A tryptophan, set in a loop just after a proline and a glycine, was the most distinctive residue at this site on the peptidase M23 domain-containing protein of Leptospira adleri. No affinities were measured, and every structure and outcome here is a computed prediction.

Target sequence: MTSLLFLPLFSCFSFKKTVKDLRPQVAAKPPCDYCDDQMQYSDVLDYFEVYPEYTADGFDFPVCYPNGIGCKVVNPFGFAYHLGEGWMKNRGNSFGSPIHAIGNGIVKTFMNAGPGWGDVVIITHKLPDGQLINSLYGHFSKVYVKKGDLIKRGQIIGLVGDANRHYEPHLHFEIRDEFFMLIEGGYSRILDGCLDPRKFISAHRKLLPMKRQFQ

Starting minibinder, 93 residues: MEFDFDNKDDLKELANLLAEEIDGLDDDEREAELEEYLSQMADNPEAQEKFAEYILDIEDEVTDKKERRKLDRLLEIFMGKVMAYASKKQQEE

Folding the sequences together gives this model.
Amino acid sequence: MTSLLFLPLFSCFSFKKTVKDLRPQVAAKPPCDYCDDQMQYSDVLDYFEVYPEYTADGFDFPVCYPNGIGCKVVNPFGFAYHLGEGWMKNRGNSFGSPIHAIGNGIVKTFMNAGPGWGDVVIITHKLPDGQLINSLYGHFSKVYVKKGDLIKRGQIIGLVGDANRHYEPHLHFEIRDEFFMLIEGGYSRILDGCLDPRKFISAHRKLLPMKRQFQ
Amino acid sequence: MEFDFDNKDDLKELANLLAEEIDGLDDDEREAELEEYLSQMADNPEAQEKFAEYILDIEDEVTDKKERRKLDRLLEIFMGKVMAYASKKQQEE
């Protein structure tokens, strides 16, 4: 295979034409109930450029860290239109149990989503191939992080709550592969962009850096 | 009393009980009626999905964001209560 695909960079650059500063226009954002409470897409990308050590190197479970052993899934993904899954301890009261960030990333948002839902944290993770995914954590009794925080895998981000005693203490947890996500309150007929959390974590326990062509 | 979860009147009553709890109404009569519904829901996944579908059908007709959020919260609370009731039954065995 010839490498004549060295781009005709000398003609394509039109260095005098870079004057346009052709950064693509950010596409029009989809409708979003909490868009003002979230980091913007370009800011997230800039942060990962500045802090590449926060690229994801693998994922762990958010409770009973790191392997989920001692916890169980309740209210499973996809059942009754559920967009994520509930987690609680196998025994005892889950209230106040530590919630761990599943991987390296940045806190995209922290917000209160009202009664029954409570405080919500969303962390954006950048995979080594550049793909962005979000993890969503809900039903906190206490939150330790804020929008814009850089997060290490396994960092404690808060404590499990019970939405002011509305139900048994548990974590609500989602994984989305869409950056522009609607916070739907956990239920929707539309599961596009929602990933099965246990399957995702189990398949991504270790991530290799992108292979460099010339070492 | 045995509820018919193909009957929209029963689904509507359950939705009202949950909405009233979200609004802070907390009396023994409401809690007893709610528990009666939950005891029949806990072992019936089809009924749980019918209730979720009923709420989502209502949400499709609502444009106010605050009301849509309340319907979403109603479903989360419903599923949490079903889960709690099922857990209590297992402990009593």
């Amino acid at each position: 295979m010839t490498s004549l695909l060295f781009l005709p960079l000398f003609s394509c650059f039109s260095f005098k034409k870079t004057v346009k500063d052709l950064r693509p226009q950010v596409a029009a954002k989809p409708p979003c109930d909490y868009c003002d409470d979230q980091m913007q897409y370009s800011d997230v990308l800039d942060y990962f450029e500045v802090y590449p050590e926060y690229t994801a190197d693998g994922f762990d479970f958010p409770v009973c860290y790191p392997n989920g052993i001692g916890c169980k899934v309740v209210n499973p993904f996809g059942f009754a239109y559920h967009l994520g899954e509930g987690w609680m301890k196998n025994r005892g009261n889950s209230f106040g149990s530590p919630i761990h960030a599943i991987g390296n990333g940045i806190v995209k948002t922290f917000m209160n989503a009202g009664p029954g839902w409570g405080d919500v944290v969303i962390i954006t993770h950048k995979l080594p191939d550049g793909q962005l995914i979000n993890s969503l954590y809900g039903h906190f009794s206490k939150v330790y992080v804020k929008k814009g925080d850089l997060i290490k895998r396994g960092q404690i981000i808060g404590l499990v709550g019970d939405a002011n005693r509305h139900y048994e203490p548990h974590l609500h947890f989602e994984i989305r592969d869409e950056f522009f996500m609607l916070i739907e309150g956990g239920y929707s007929r539309i599961l596009d962009g929602c990933l099965d959390p246990r399957k995702f974590i189990s398949a991504h326990r270790k991530l290799l850096p992108m292979k460099r062509q010339f070492q | 009393m045995e509820f018919d979860f193909d009957n929209k009147d029963d689904l509507k009553e359950l939705a009202n009980l949950l909405a009233e709890e979200i609004d802070g109404l907390d009396d023994d009569e409401r809690e007893a009626e709610l528990e009666e519904y939950l005891s029949q829901m806990a072992d019936n996944p089809e009924a749980q999905e019918k209730f979720a579908e009923y709420i989502l059908d209502i949400e499709d007709e609502v444009t106010d964001k605050k009301e849509r959020r309340k319907l979403d919260r109603l479903l989360e609370i419903f599923m949490g209560k079903v889960m709690a009731y099922a857990s209590k039954k297992q402990q009593e065995e």

The starting minibinder had no reliable pose on the target. It served as the first working design, the best so far, from which each mutant was made and against which it was judged. Mutations always refer to the binder.

Asp57Ser, in helix 3, gave no predicted change from the working design. With or without this negative charge, the binder found no dependable placement, and the mutation was dropped.

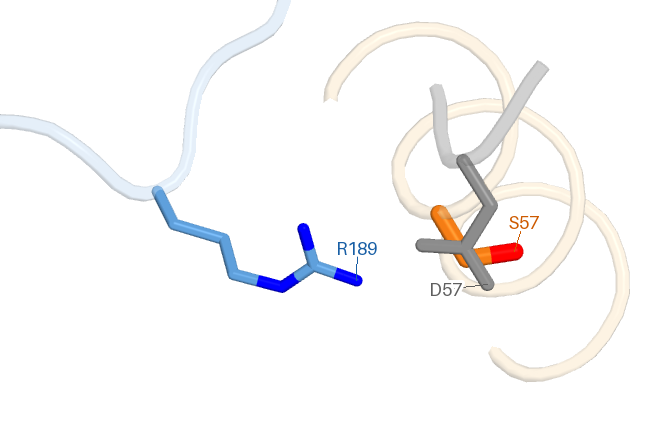
Asp57Ser with target Arg189, showing the old side chain in gray, the new one in orange and the target in blue. Dashes in these pictures mark polar contacts in a single prediction; the text follows the consensus of the predictions, so the two can differ.

Arg73Asp, in helix 4, seemed to leave predicted affinity higher and was kept. A credible pose appeared, with Asp73 against target Gly114, Pro115 and Gly116, hydrogen-bonded to the backbone of Gly116 and Trp117. A short carboxylate can accept bonds from backbone NH groups, which arginine cannot, and this probably helped seat the helix.

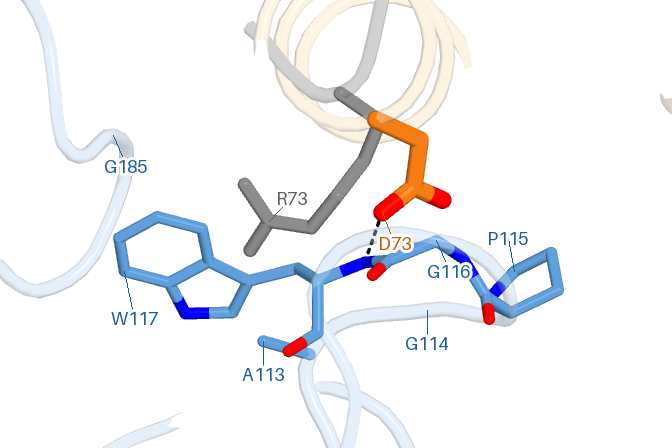
Arg73Asp with the target loop from Ala113 to Trp117.

For Leu56Trp in helix 3, with Asp73Gln, Leu75Ile and Ile77Gln in helix 4, the predicted call was greatly reduced binding. Leu56 had rested on target Tyr81 and Tyr187, Leu75 on Tyr187, and Ile77 on Gly116, His166 and Tyr167. With all of these and Asp73 replaced, the pose became unreliable, and no single mutation could be blamed.

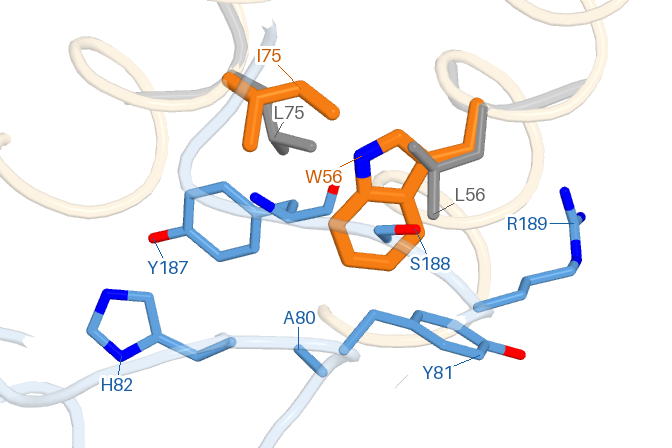
Leu56Trp and Leu75Ile, overlaid on the earlier pose, with target Tyr81 and Tyr187.

Ala52Glu in helix 3 and Met83Tyr in helix 4 appeared to hurt modelled binding badly. Ala52 had grazed target Ala80 and Tyr81, while Met83 lay against Val74, Asn75 and His170. The mutant had no convincing pose, perhaps because a charge or a rigid ring fitted poorly where a small or flexible nonpolar group had been.

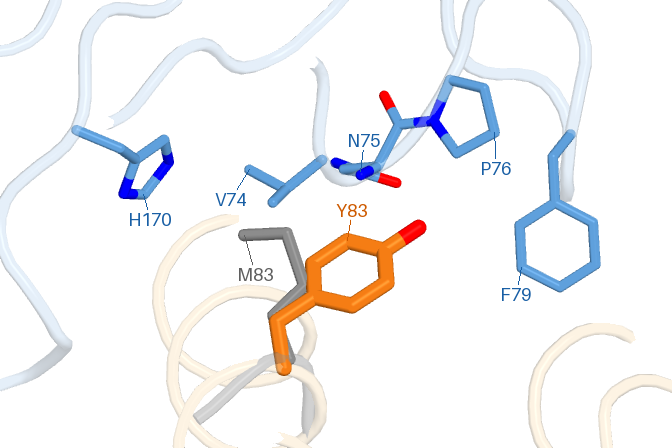
Met83Tyr, overlaid on the earlier pose, with target Val74, Asn75 and His170.

Given Leu75Val, in helix 4, the mutant was expected to roughly equal the working design. Valine still met target Tyr187, suggesting that a smaller hydrophobe sufficed, although the pose shifted and binder Arg69 lost its hydrogen bond to the target's Ala113 backbone. Leucine stayed.

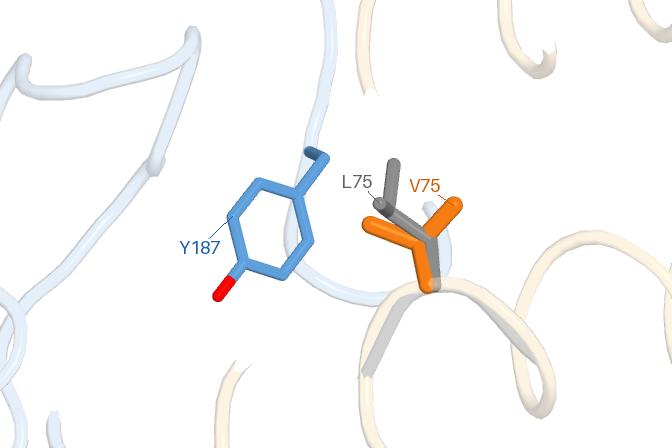
Leu75Val with target Tyr187, the old binder overlaid on the new pose.

Leu56Arg, in helix 3, was a large predicted regression. Leucine had packed against target Tyr81 and Tyr187, and this mutation alone left the binder without a trustworthy pose. The aromatic patch probably needed a compact nonpolar partner, and nearby target Arg189 may have repelled the new charge.

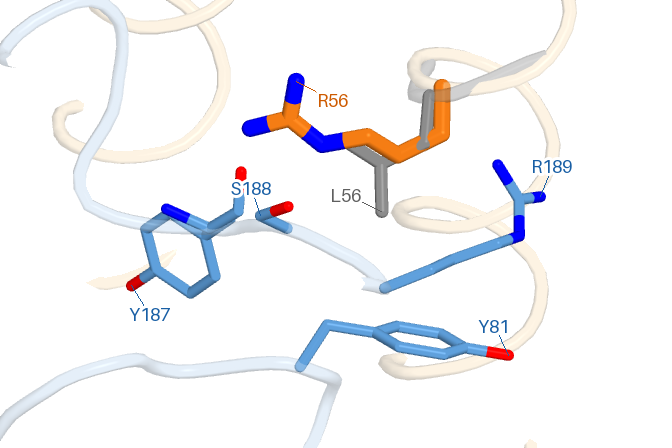
Leu56Arg, overlaid on the earlier pose, with target Tyr81, Tyr187 and Arg189.

Glu53Phe in helix 3 and Glu76Asp in helix 4 seemed to leave predicted affinity far lower. Glu53 had only brushed target Tyr81 and Arg189, but Glu76 had reached Trp117, His139 and Tyr187, hydrogen-bonding to the histidine. No secure pose remained. Aspartate may have been too short, or phenylalanine unsuitable beside the arginine.

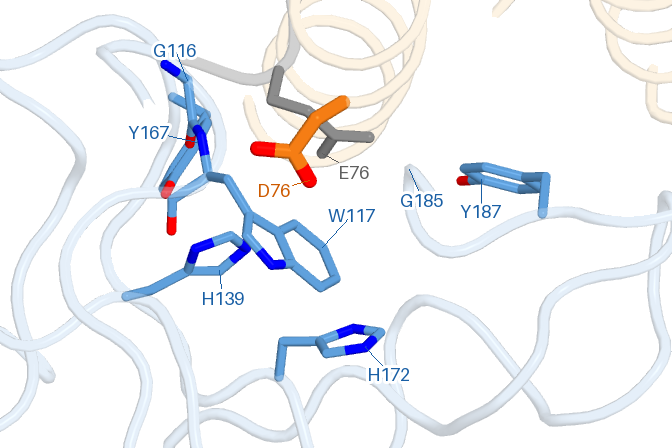
Glu76Asp with target Trp117, His139 and Tyr187.

For Lys65Phe, in helix 4, the predicted call was essentially unchanged binding. Lysine had made no lasting contact, and the ring only skimmed target Pro31, apparently burying too little surface to matter. It was not kept.

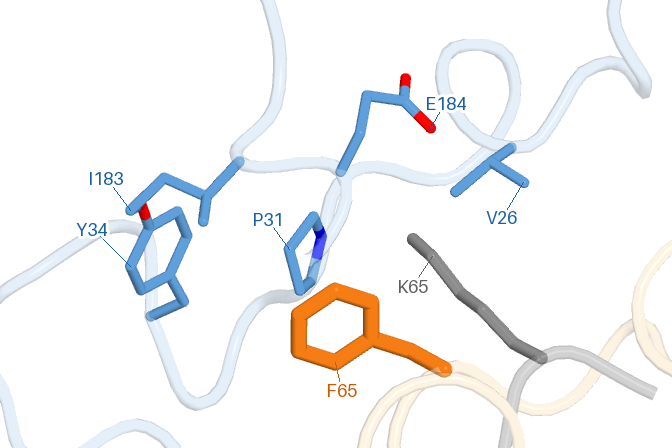
Lys65Phe with target Pro31 and Tyr34.

Asp72Asn and Ser87His, both in helix 4, appeared to help modelled binding and were carried forward. Asp72 had leaned on target Gly185, whereas the neutral amide also packed against Glu184 and hydrogen-bonded to its backbone, plausibly easing repulsion. Ser87 had scarcely reached target Lys72, while histidine contacted Met88 and hydrogen-bonded to Glu168. The pair gained even though binder Glu59 came close to the like-charged Glu184 and Arg69 lost its backbone bond.

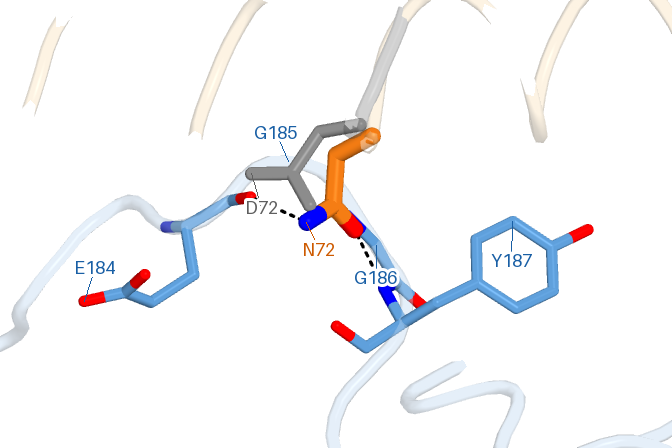
Asp72Asn with target Glu184 and Gly185, the old binder overlaid on the new pose.

With Lys81Arg, in helix 4, the mutant was expected to match the working design. Lysine's hydrogen bond to the target's His166 backbone gave way to glancing contact with His166 and Tyr167. Gains elsewhere, including a salt bridge from binder Arg69 to target Asp33, may have offset that loss. Lysine stayed.

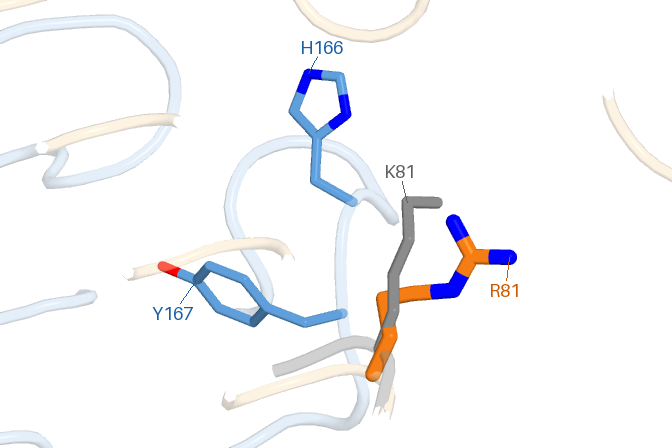
Lys81Arg with target His166 and Tyr167.

Gly80Asp and Glu92Ala, both in helix 4, were a predicted regression. Glycine had lightly touched target Tyr167, Glu168 and His170, and aspartate merely grazed His166 and His170, gaining no hydrogen bond. Position 92 made no stable contact either way. The pose moved, and binder Glu21 lost its hold on target His166.

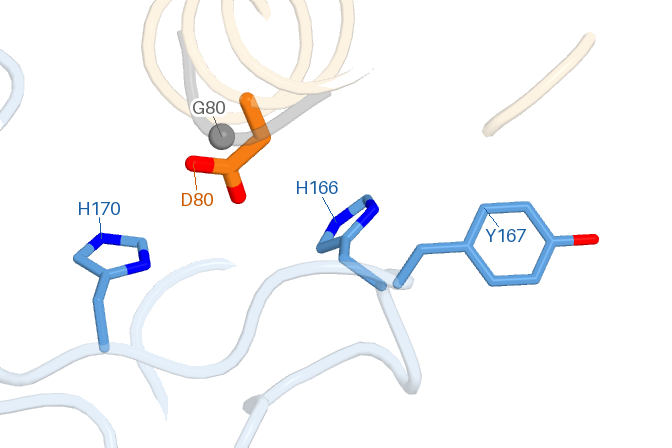
Gly80Asp with target His166, Tyr167 and His170.

Glu49Val and Glu53Asp in helix 3, with Glu76Arg in helix 4, seemed to raise predicted affinity, and all were kept. Valine covered target Phe79 and Ala80 as glutamate had, without the charge. Asp53 retained the hydrogen bond to Tyr81 and added a salt bridge and a backbone hydrogen bond with Arg189. In a shifted pose, Arg76 still lay against Trp117 and Tyr187 but traded the His139 bond for bonds to the Pro115 and Gly185 backbone, whose carbonyls suit a guanidinium. Their separate contributions were unresolved.

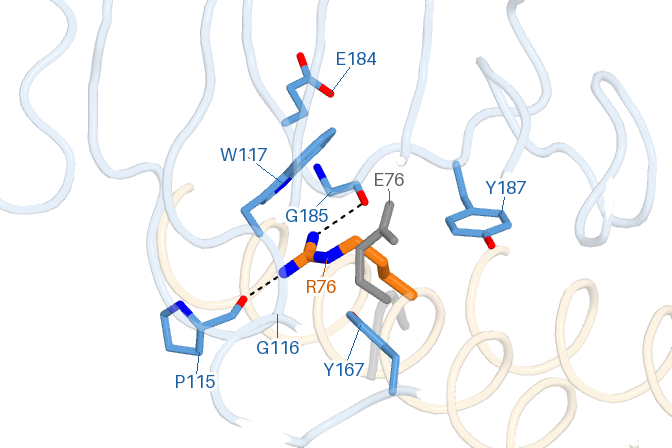
Glu76Arg with target Pro115, Trp117, Gly185 and Tyr187.

For Gly80Asp alone, in helix 4, the predicted call was no real effect on binding. Where glycine had hardly met target Tyr167, aspartate hydrogen-bonded to it and also packed against His170. The cost of stripping water from a carboxylate may have cancelled the benefit, and the mutant was set aside.

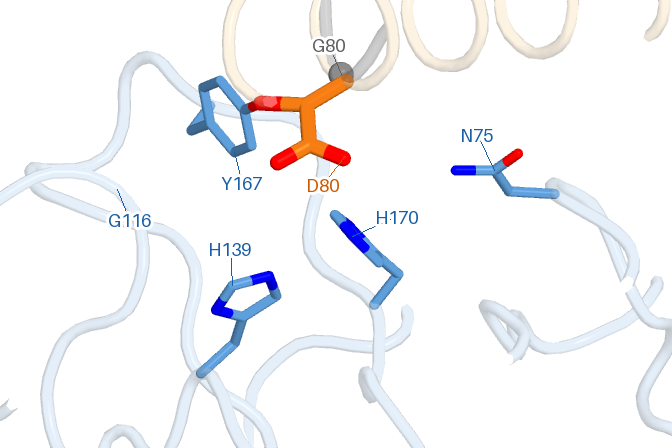
Gly80Asp with target Tyr167 and His170.

Leu56Val in helix 3, with Ile77Leu and Lys81Gly in helix 4, appeared to hurt modelled binding severely. Valine kept leucine's partners, target Tyr81 and Arg189, but the pose moved and binder Asp53 lost its bonds to Arg189. Position 77 went from the fringe of target His166 and Tyr167 to Leu22. Position 81 had no persistent contact before or after, though glycine may have weakened the helix.

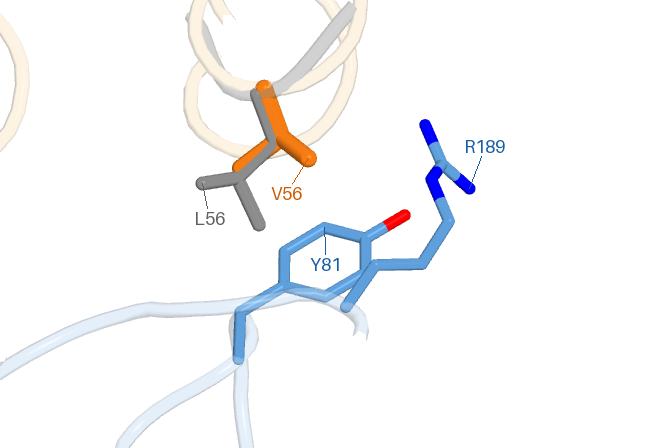
Leu56Val with target Tyr81 and Arg189, the old binder overlaid on the new pose.

Given Val49Glu and Asp53Glu in helix 3 and Ala84Phe in helix 4, the mutant was expected to fall short of the working design. Position 49 still met target Phe79 and Ala80, and Phe84 pressed against Glu168, which alanine had barely reached. Glu53 held Tyr81 but lost the bonds to Arg189, hinting that the shorter acid had the better geometry.

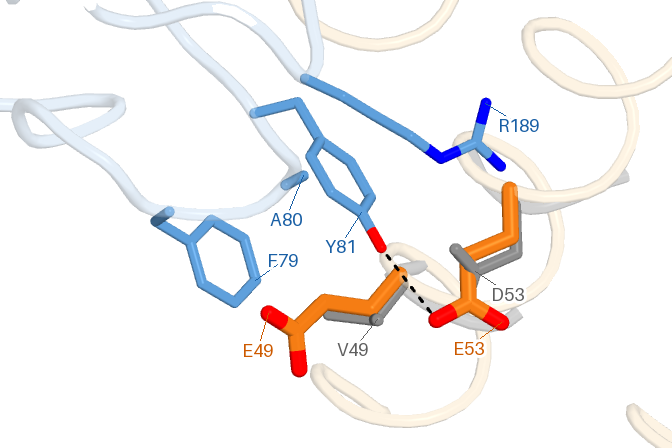
Val49Glu and Asp53Glu with target Phe79, Ala80, Tyr81 and Arg189.

Lys12Glu in helix 1, with Arg69Lys, Gly80Asp and Gln91Glu in helix 4, was a predicted improvement and became the working design. Positions 12 and 91 stayed off the interface. Lys69 preserved arginine's bond to the target's Ala113 backbone, adding one to the Glu184 backbone and packing against Tyr34. Asp80 hydrogen-bonded to target Asn75 and rested on His170. As the pose shifted, binder Arg68 formed a salt bridge with Glu184 and Arg76 bonded to His139. Since Gly80Asp alone had been neutral, the gain probably depended on the other mutations.

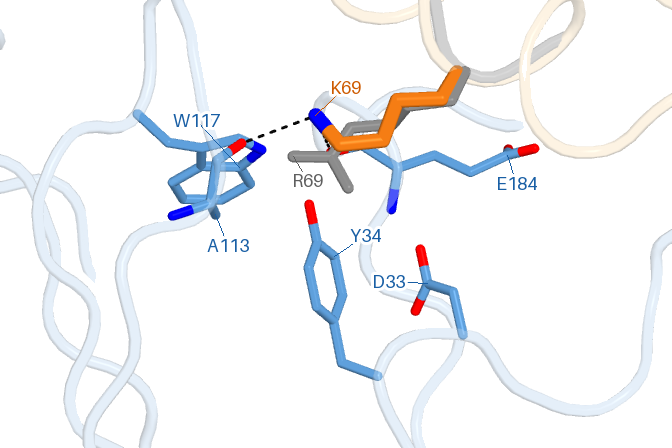
Arg69Lys with target Tyr34, Ala113 and Glu184, the old binder overlaid on the new pose.

Arg68Lys, Lys81Arg and Gln90Arg, all in helix 4, seemed to lower predicted affinity. Lys68 lost the salt bridge to target Glu184, and position 90, previously out of contact, brought a positive charge near target Lys72. Arg81 gained a bond to the His166 backbone and contact with Tyr167, apparently too little to compensate. The pose also moved, separating binder Arg76 from His139.

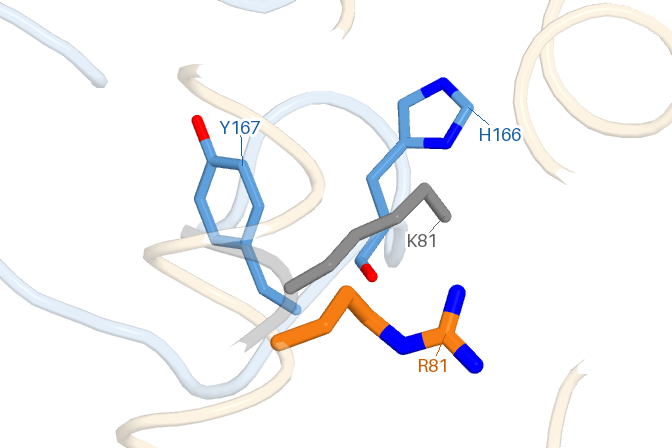
Lys81Arg with target His166 and Tyr167.

The best design overall combined Lys12Glu, Glu49Val, Glu53Asp, Arg69Lys, Asp72Asn, Arg73Asp, Glu76Arg, Gly80Asp, Ser87His and Gln91Glu. It had a confident modelled interface and was predicted to bind far better than the start.

Final sequence: MEFDFDNKDDLEELANLLAEEIDGLDDDEREAELEEYLSQMADNPEAQVKFADYILDIEDEVTDKKERKKLNDLLRIFMDKVMAYAHKKQEEE

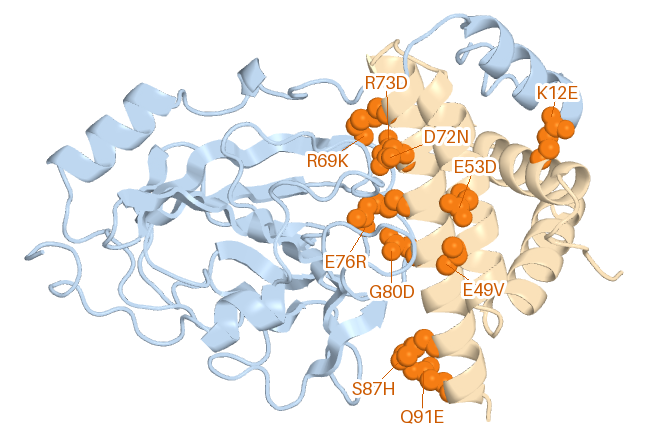
The final complex, with the target in pale blue, the binder in pale orange and side chains that differ from the start as orange spheres.

On helix 3, the predictions favored nonpolar Val49 and Leu56 against the target's Phe79 to Tyr81 stretch, with Asp53, Asp57 and Asp60 pairing with target Arg189. On helix 4, they favored basic Arg68 and Lys69 beside target Glu184, neutral Asn72 along the Gly185 to Tyr187 backbone, and a long Arg76 reaching Trp117, His82, His139 and His172. Leucine or valine at 75 suited target Tyr187, flexible Met83 fitted against Val74 and His170, and His87 met Glu168. Asp73 first established a pose, although it was not among the final contacts, and the value of Asp80 depended on context.

The predictions weighed most clearly against arginine at 56. Less certainly, because these came in groups, they disfavored rings at 53, 56 and 83, a charge at 52, a short acid at 76, loss of the salt bridges to target Arg189 or Glu184, and positive charge near target Lys72.